# Mutating a Nanobody Against a Dodecin Domain

The target is a dodecin domain-containing protein from Actinomycetota. Dodecins are small proteins that assemble into hollow twelve-membered shells and bind flavins.

Target sequence: MHPTRLGHVEERRPSRVLRPGTMPGEEVVMSDYIERGAIKVIEVIGVSTESFEDAVHQAVAKAAESVRGITGIEVTNLSGQVRDGRISQYRAAVKLAFTVR

The binder is a nanobody, a single antibody domain that makes most of its contacts through three loops, CDR1, CDR2 and CDR3.

Starting nanobody sequence: DVQLVESGGGLVQPGGSLRLSCAYSGSVSSITVMDWYRQAPGKERELVAGIAVYRGTYADSTNYADSVKGRFTISRDSAKNTVYLQMNSLKPEDTAVYYCNAKRVRRYRLYQYWGQGTQVTVSS

The two are predicted to dock like this:
């Protein structure tokens, strides 16, 4: 564990991630917990012949076809099949969070 | 970075129709999902419709809230980098600010981006 403290007057934890930011176009990382309520998590393994990042895209895009309101992801594992000295299939295990109704 | 600009909102009578547009620009090839959300005064923001856009999304890769199924249609024109929300049979309860949202995977993380919103008012 490596605490990083700024030595400054502490502010409340940021908790605005669940609605639009105060500025249009603001980039928001979607891995934060909600302040109150419940989240549902599913795990999907994305696959790609091109890259690990593409495998993650595949997992998210495919889950989005049937699951509304993805609020966050966590990549839990990266693995691959090797043939002839190169990676022939990239695999990404992705936990996807979404709010229950 | 991704930029989103909504347009097409306005005042309409019950039973009327509007088409919202969301033009997206910037790092668009890594956008995975485009969504429409809405927020009525005093209410929490709710997801209205979504479309999976990564790798040439098919038209049937859409998702809708129960309250708008059969009345609203989300679609995309990839040549124009624009997502549409066709809203038919509008009701007073559809009155809200409608926001475009993009979800993007980058460096193994999910990011989202919001537009400024466009007002839709359904009133007689």
């Amino acid at each position: 564990m490596h605490p990083t403290r700024l030595g400054h007057v502490e502010e409340r934890r940021p908790s605005r991630v669940l609605r639009p930011g105060t500025m249009p176009g603001e980039e928001v990382v979607m891995s934060d917990y909600i302040e109150r309520g419940a989240i549902k998590v599913i795990e999907v393994i994305g696959v790609s012949t091109e890259s690990f990042e593409d495998a993650v895209h595949q997992a998210v895009a495919k889950a989005a076809e049937s699951v509304r309101g993805i609020t966050g992801i966590e990549v839990t594992n990266l693995s691959g099949q090797v043939r002839d000295g190169r990676i022939s299939q990239y695999r990404a295990a992705v936990k996807l969070a979404f709010t229950v109704r | 970075d991704v930029q989103l600009v909504e347009s097409g909102g306005g005042l309409v009578q019950p039973g009327g129709s509007l088409r919202l547009s969301c033009a997206y620009s910037g790092s668009v090839s890594s956008i995975t999902v485009m969504d429409w959300y809405r927020q009525a005064p005093g209410k929490e923001r709710e997801l209205v419709a979504g479309i999976a856009v990564y790798r040439g999304t098919y038209a049937d890769s859409t998702n809708y809230a129960d309250s708008v199924k059969g009345r609203f249609t989300i679609s995309r024109d990839s040549a124009k980098n624009t997502v549409y929300l066709q809203m038919n049979s509008l009701k007073p309860e559809d009155t809200a600010v409608y926001y475009c949202n993009a979800k993007r995977v980058r460096r193994y993380r999910l990011y989202q981006y919001w537009g400024q919103g466009t007002q839709v008012t359904v009133s007689s």

Residues in both chains are numbered sequentially from the first one shown, not by an antibody scheme.

The site combines a helix, running from Phe52 to Glu65 of the target, with neighboring strands and loops. Its nonpolar surface includes Val56, Val60, Ala61, Ala64, Ile70, Ile73, Val75 and Leu78. Around this lie acidic residues, among them Glu26, Glu27, Glu50, Glu53, Asp54 and Glu65, with the basic Lys62 and Arg68 nearby. A binder therefore faces both greasy patches and negative charge.

Both the complexes and the verdicts on binding were computed, not measured in a laboratory. Each round mutated the parent sequence, meaning the best design so far, and a mutation was carried forward only if the prediction improved.

## Round 1: Tyr113Arg

Tyr113, near the end of CDR3, was replaced by arginine. The calculation saw essentially no difference in binding, and the parent sequence was kept. Neither version could be placed reliably on the target, so no contact can be compared. The swap exchanged an aromatic ring for a positive charge, but its effect at the interface remained unknown.

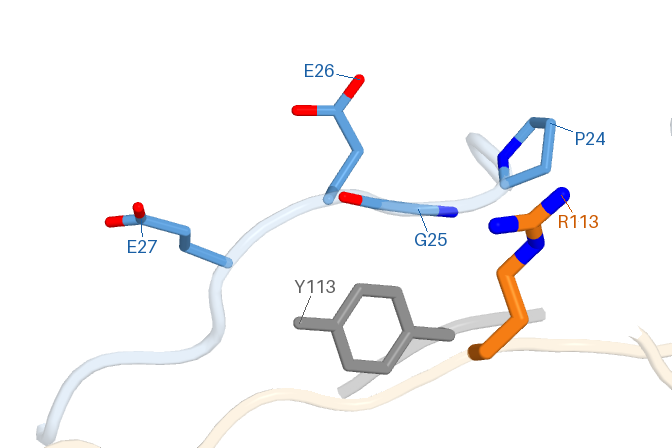
The Tyr113Arg mutation, with the old side chain in gray, the new one in orange and target residues Pro24, Gly25, Glu26 and Glu27 in blue. Only one of the repeated predictions is pictured each time, with dashes for its possible hydrogen bonds; only those that persist from model to model count as bonds in the text.

## Round 2: Val33Ile

In CDR1, Val33 became isoleucine. This was a better predicted binder and became the new parent sequence. The parent had lacked a reliable pose; now Ile33 rested against Val60 and Ala64 on the target's helix. Isoleucine is slightly larger than valine and equally nonpolar, so it may have filled this greasy spot better, although without an earlier pose the gain cannot be traced to particular contacts.

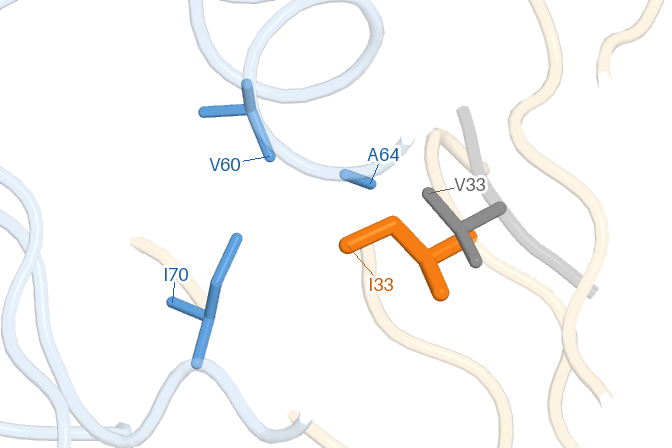
The Val33Ile mutation beside target residues Val60, Ala64 and Ile70.

## Round 3: Val53Asp + Tyr54Lys

Two neighbors in CDR2 changed together: Val53 to aspartate and Tyr54 to lysine. Predicted binding was about the same, and the parent sequence stayed. Residue 53 kept its backbone hydrogen bond to His57 of the target. Tyr54 had lain against Ala61, Lys62 and Glu65 and hydrogen-bonded to Glu65; Lys54 formed a salt bridge with Glu65 instead. The new charge pairing may have offset the lost aromatic packing, but the pose also shifted, and the two mutations were not separated.

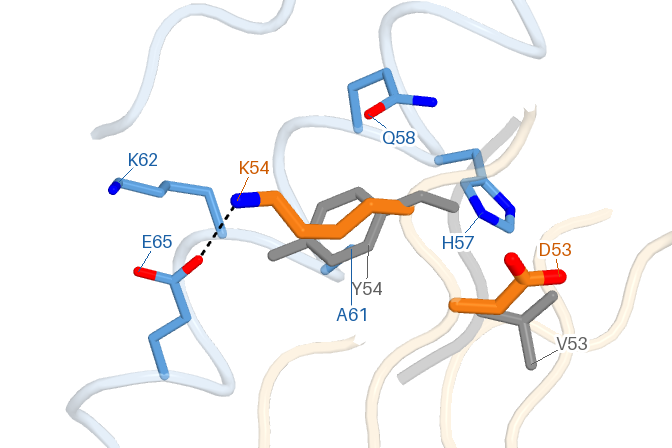
The Val53Asp and Tyr54Lys mutations near target residues His57, Gln58, Ala61, Lys62 and Glu65.

## Round 4: Tyr111Trp

Tyr111 in CDR3 was changed to tryptophan. The mutation was predicted to strengthen binding and was carried forward. Both side chains packed against Glu26 and Glu27 of the target, so the visible gains lay elsewhere. Thr32 of the binder hydrogen-bonded to the backbone of Ala61, and Gln112 packed against and hydrogen-bonded to Glu26. Tryptophan's larger aromatic surface may have helped settle this arrangement.

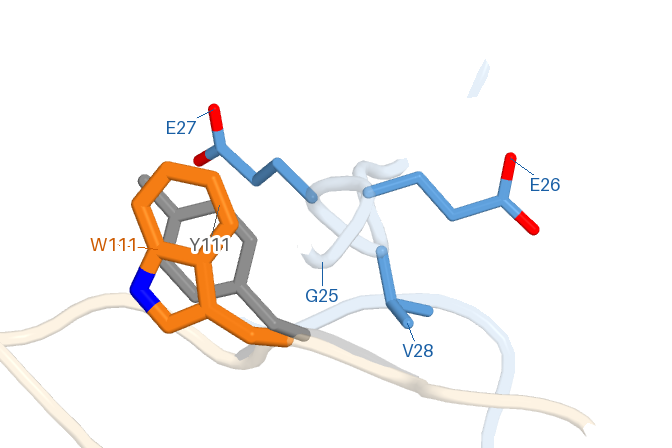
The Tyr111Trp mutation beside target residues Gly25, Glu26, Glu27 and Val28.

## Round 5: Arg109Gln

Arg109, also in CDR3, became glutamine. The calculation rated the two about equally, so the parent sequence remained. Arg109 had packed against Glu27 of the target and formed a salt bridge with it. The uncharged Gln109 could not, and made only slight contact with Val29 and Ile73. The pose shifted: Leu110 lost its contacts with Val28, while Tyr108 reached Val75, Trp111 reached Val29 and Gln112 reached Met30. These new contacts may have compensated for the missing salt bridge.

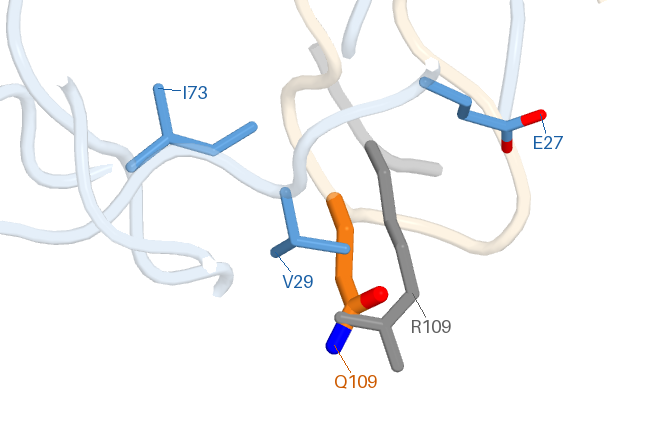
The Arg109Gln mutation near target residues Glu27, Val29 and Ile73.

## Round 6: Tyr54Asn + Leu110Phe

This round joined Tyr54Asn in CDR2 with Leu110Phe in CDR3. The pair was strongly disfavored by the calculation, and the parent sequence was retained. Tyr54 had packed on Ala61, Lys62 and Glu65 of the target, with a hydrogen bond to Glu65. Leu110 had packed on Val28 and Ile73 and shared a backbone-to-backbone hydrogen bond with Val28. With both changed, the model no longer found a dependable pose. Asparagine offers far less surface than tyrosine, and phenylalanine is bulkier than leucine, but the pair cannot show which change did the harm.

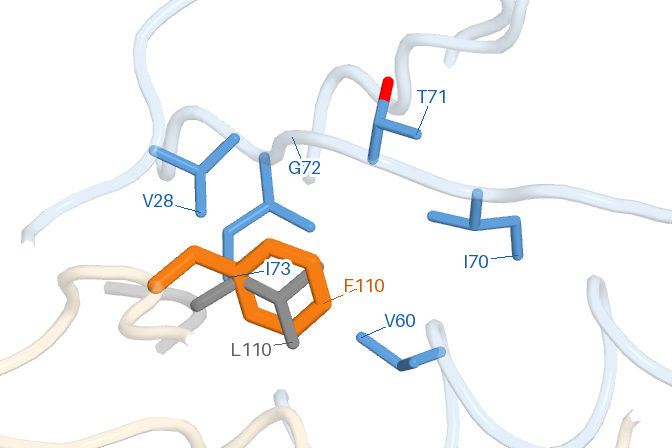
The Leu110Phe mutation with target residues Val28, Val60, Ile70, Thr71, Gly72 and Ile73.

## Round 7: Tyr108Asp

Tyr108 in CDR3 was exchanged for aspartate. The result was a poorer predicted binder, and the mutation was dropped. The tyrosine had packed against Phe52, Glu53 and Leu78 of the target; Asp108 kept none of these contacts and met only Val75. A negative charge is poorly suited to a largely nonpolar surface with a glutamate beside it, which probably contributed to the loss.

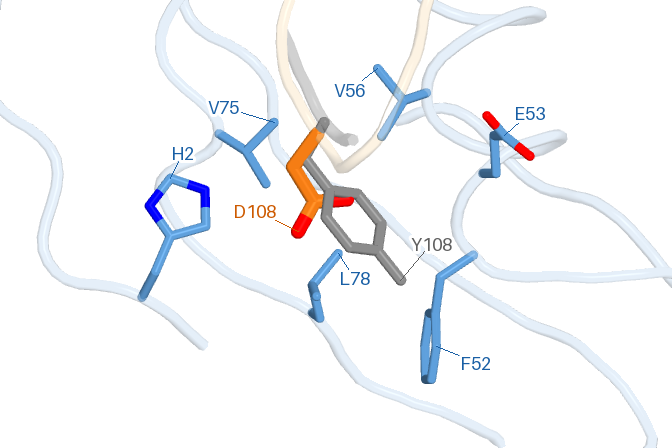
The Tyr108Asp mutation beside target residues His2, Phe52, Glu53, Val56, Val75 and Leu78.

## Round 8: Tyr108Leu

The same tyrosine was next replaced by leucine. Predicted binding was practically unchanged, and the parent sequence stayed in place. Leu108 still packed on Phe52 and Glu53 of the target, lost contact with Leu78, and made a backbone hydrogen bond to Glu53. Elsewhere, Gln3 gained a contact with Thr22 while Leu110 lost one with Val28. Leucine has no ring, but it is nonpolar, which may be enough here.

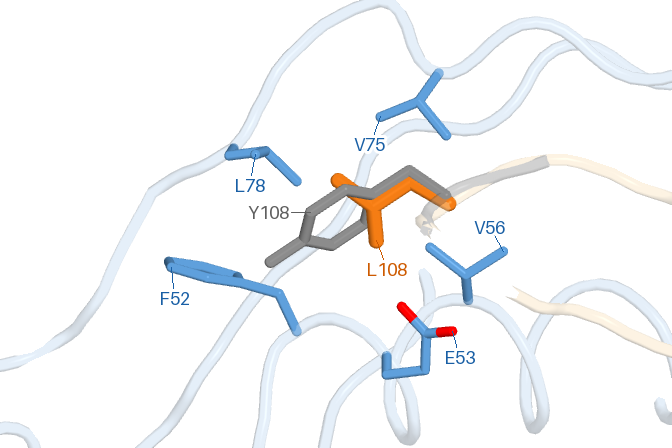
The Tyr108Leu mutation near target residues Phe52, Glu53, Val56, Val75 and Leu78.

## Round 9: Ile33Leu + Ala52Tyr

Ile33 in CDR1 became leucine, and Ala52 in CDR2 became tyrosine. Together they were predicted to weaken binding, so neither was kept. Ile33 had packed on Val60 and Ala64 of the target, whereas Leu33 only grazed Ala64 and Ile70. Tyr52 held on to Ala61 but lost Ala64. Hydrogen bonds from Thr32 to the backbone of Ala61 and from the backbone of Val53 to His57 also vanished, as did Tyr54's packing on Lys62. The bulky tyrosine may have disturbed a close fit, but the two changes cannot be judged apart.

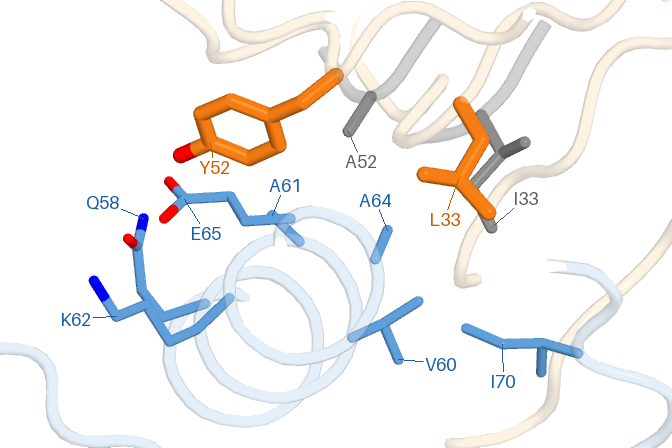
The Ile33Leu and Ala52Tyr mutations with target residues Gln58, Val60, Ala61, Lys62, Ala64, Glu65 and Ile70.

## Round 10: Leu110Glu

Leu110 was mutated alone, to glutamate. The calculation predicted much weaker binding, and the parent sequence was kept. In the parent, Leu110 lay against Val28 and Ile73 of the target and paired with Val28 through the backbone. The variant had no reliable pose. Placing a negative charge where a nonpolar side chain had met nonpolar residues is a likely reason.

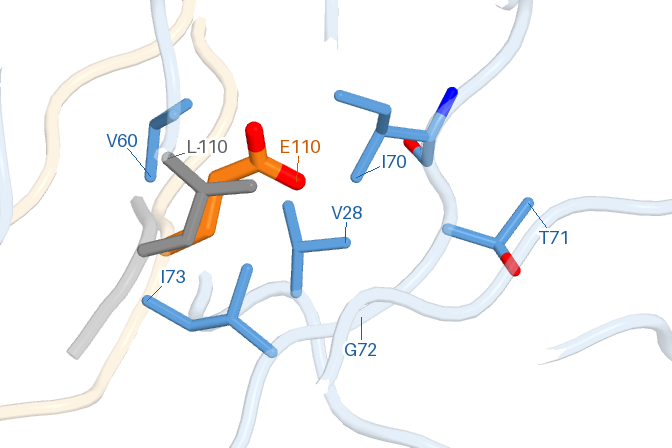
The Leu110Glu variant laid onto the earlier design's pose, with target residues Val28, Val60, Ile70, Thr71, Gly72 and Ile73.

## Round 11: Arg109Leu + Gln112Trp

Two CDR3 residues changed: Arg109 to leucine and Gln112 to tryptophan. The double mutant was a poorer predicted binder and was set aside. Leu109 lost the salt bridge with Glu27 of the target and merely brushed Ile73. Gln112 had been bonded to Glu26 and packed on Glu26 and Val28; Trp112 moved to Met30 and Thr71, with a hydrogen bond to the backbone of Thr71. The pose shifted, bringing the binder's Asp1 near Glu27, a pairing of like charges. Losing a positive charge beside Glu27 may have hurt, but the share owed to each mutation is unknown.

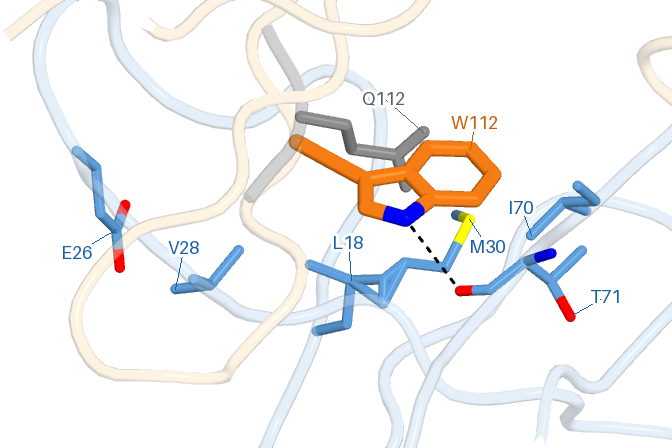
The Gln112Trp mutation beside target residues Leu18, Glu26, Val28, Met30, Ile70 and Thr71.

## Round 12: Ala52Val + Thr57Pro

In CDR2, Ala52 became valine and Thr57 became proline. The pair was predicted to bind far better, and both were carried forward. Yet the direct contacts changed little: Val52 kept Ala61 of the target but lost Ala64, and Pro57 only skimmed Gln58, where Thr57 had no steady contact. Nearby, Thr32 hydrogen-bonded to His57 rather than to the backbone of Ala61, and Tyr54 gained a hydrogen bond to Asp54, while Val53 lost its backbone bond to His57. These exchanges do not explain so large a gain, nor do they show which mutation mattered more. Proline can stiffen a loop, which is one possible contribution.

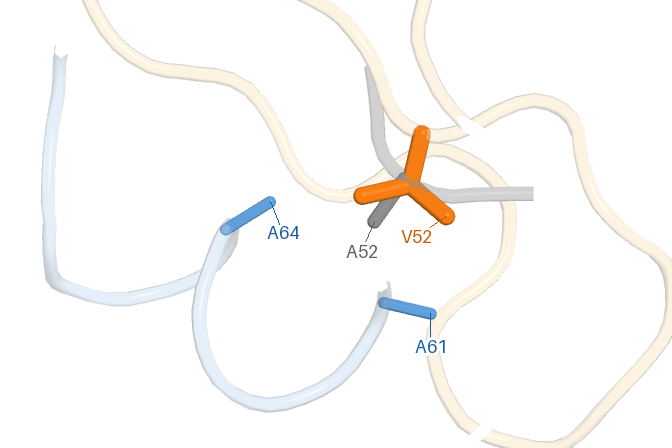
The Ala52Val mutation near target residues Ala61 and Ala64.

## Round 13: Tyr58Asp + Arg109Tyr

Tyr58 in CDR2 became aspartate, and Arg109 in CDR3 became tyrosine. This combination was heavily disfavored by the calculation, leaving the parent sequence in place. Tyr58 had packed on Ala61, Lys62 and Glu65 of the target. Asp58 gained a salt bridge with Lys62 but sat near the like-charged Glu65. Tyr109 gave up the salt bridge with Glu27 for faint contacts with Val9, Glu10 and Ile73. The pose shifted as well, and Ser61 of the binder lost its hydrogen bond to Glu65. Unfavorable charge placement may have contributed, though the blame cannot be divided.

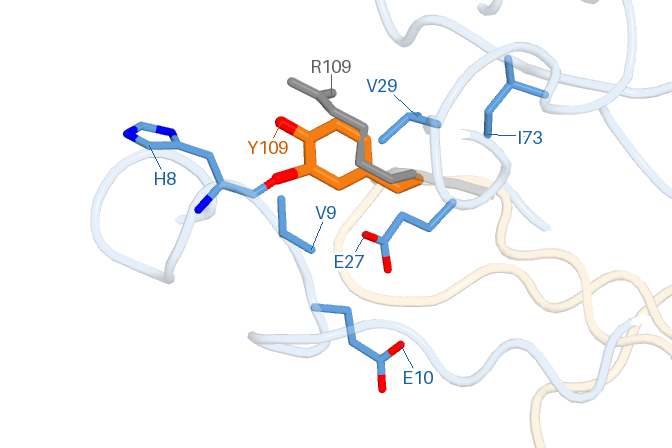
The Arg109Tyr mutation with target residues His8, Val9, Glu10, Glu27, Val29 and Ile73.

## Round 14: Gln112Leu

Gln112 in CDR3 was changed to leucine. The mutation was favored by the calculation and entered the parent sequence. At first sight this is surprising, since Gln112 had paired with Glu26 through the backbone and packed on Val28 of the target, whereas Leu112 made only marginal contact with Glu11 and Arg12. But the pose shifted: Lys103 reached Ile70, Val105 reached Val60, and Leu110 exchanged Val28 for Gly72. The improvement may come from this resettling rather than from residue 112 itself.

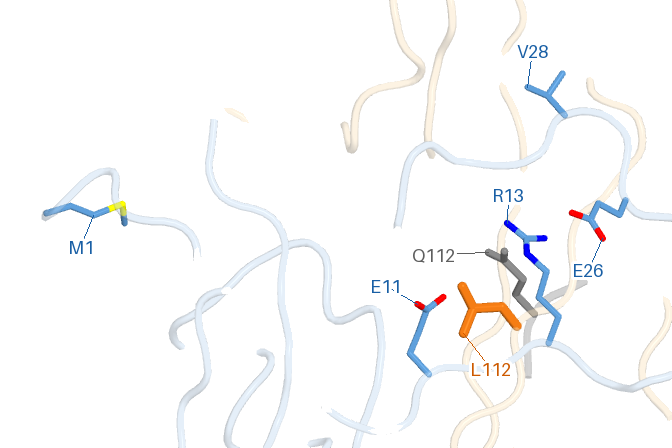
The Gln112Leu mutation beside target residues Met1, Glu11, Arg13, Glu26 and Val28.

## Round 15: Arg55Lys

Arg55 in CDR2 became lysine. Predicted binding held level, and the parent sequence was not replaced. Arg55 had formed salt bridges with Glu50 and Asp54 of the target; Lys55 showed neither in a shifted pose, though the backbone hydrogen bond to Gln58 survived. Lysine keeps the positive charge, which may still suit this acidic neighborhood.

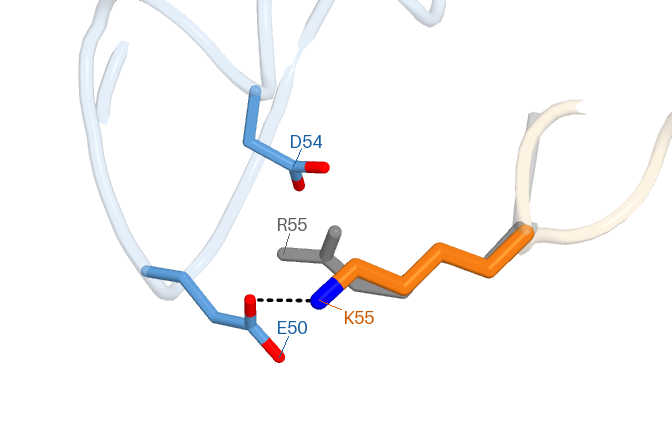
The Arg55Lys mutation near target residues Glu50 and Asp54.

## Round 16: Tyr113Arg

Tyr113Arg was tried again, now in a much-changed parent sequence. This time it was predicted to weaken binding severely, and it was rejected. Tyr113 had no steady contact with the target, yet the arginine variant lost its reliable pose. The contacts do not explain why. The same mutation had made no difference in the starting nanobody, which had no dependable pose to lose.

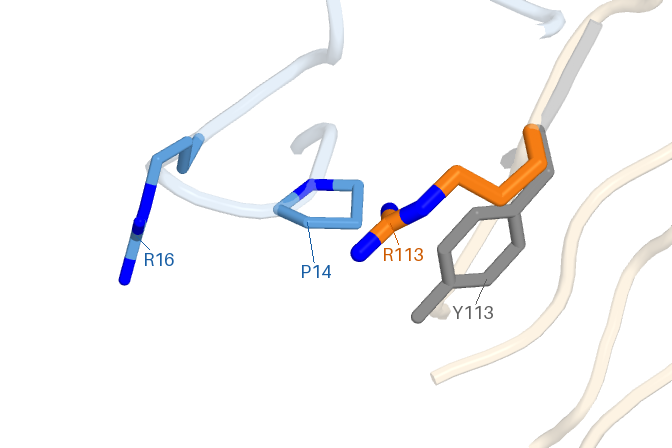
The Tyr113Arg variant laid onto the earlier design's pose, with target residues Pro14 and Arg16.

## Round 17: Tyr108Phe

Tyr108 was changed to phenylalanine, which removes only the hydroxyl group. The calculation found no meaningful difference, and the parent sequence stood. Phe108 still packed on Phe52, Glu53, Val56 and Val75 of the target, losing only Leu78 as the pose shifted. The nonpolar ring probably does most of the work here, with the hydroxyl adding little.

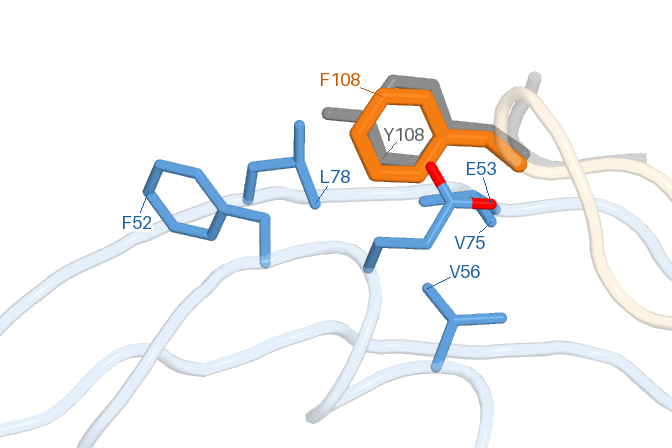
The Tyr108Phe mutation beside target residues Phe52, Glu53, Val56, Val75 and Leu78.

## The Final Design

The best design was the one reached in round 14. It carries Val33Ile, Ala52Val, Thr57Pro, Tyr111Trp and Gln112Leu, and is predicted to bind far better than the starting nanobody, with a confidently modelled interface.

Final nanobody sequence: DVQLVESGGGLVQPGGSLRLSCAYSGSVSSITIMDWYRQAPGKERELVAGIVVYRGPYADSTNYADSVKGRFTISRDSAKNTVYLQMNSLKPEDTAVYYCNAKRVRRYRLWLYWGQGTQVTVSS

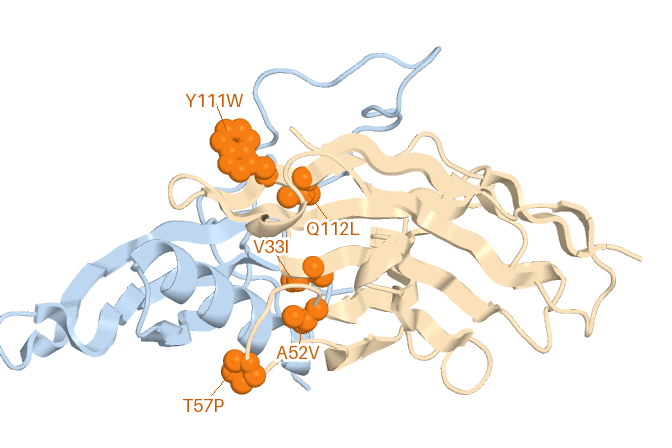
The whole final complex, with the target in pale blue, the binder in pale orange and the side chains that differ from the start as orange spheres.

## What This Target Wants from a Binder

The predictions favor nonpolar side chains over the helix and adjoining strands. At position 33, isoleucine did better than valine; leucine fared worse, but only alongside Ala52Tyr. Position 108 accepts tyrosine, phenylalanine or leucine over Phe52 and Val75, but not aspartate. Position 110 should stay leucine: glutamate alone cost the pose, and phenylalanine failed only in company with Tyr54Asn.

Around the acidic rim, positive charge is a sensible choice. Arg55 faces Glu50 and Asp54, and lysine was tolerated there. Arg109 can pair with Glu27, yet glutamine did equally well, so that salt bridge looks helpful rather than essential. Tyr54 and Tyr58 support CDR2 on the helix; lysine at 54 was tolerated together with Val53Asp, while aspartate at 58 appeared only in a failed pair.

Some useful positions scarcely touch the target. Val52 with Pro57, Trp111 and Leu112 were all favored, though their own contacts explain little, and Tyr113 is best left alone in the final design. Above all, the predictions advise against putting negative charge on the nonpolar surface or beside the target's glutamates, and against judging a mutation by its direct contacts alone.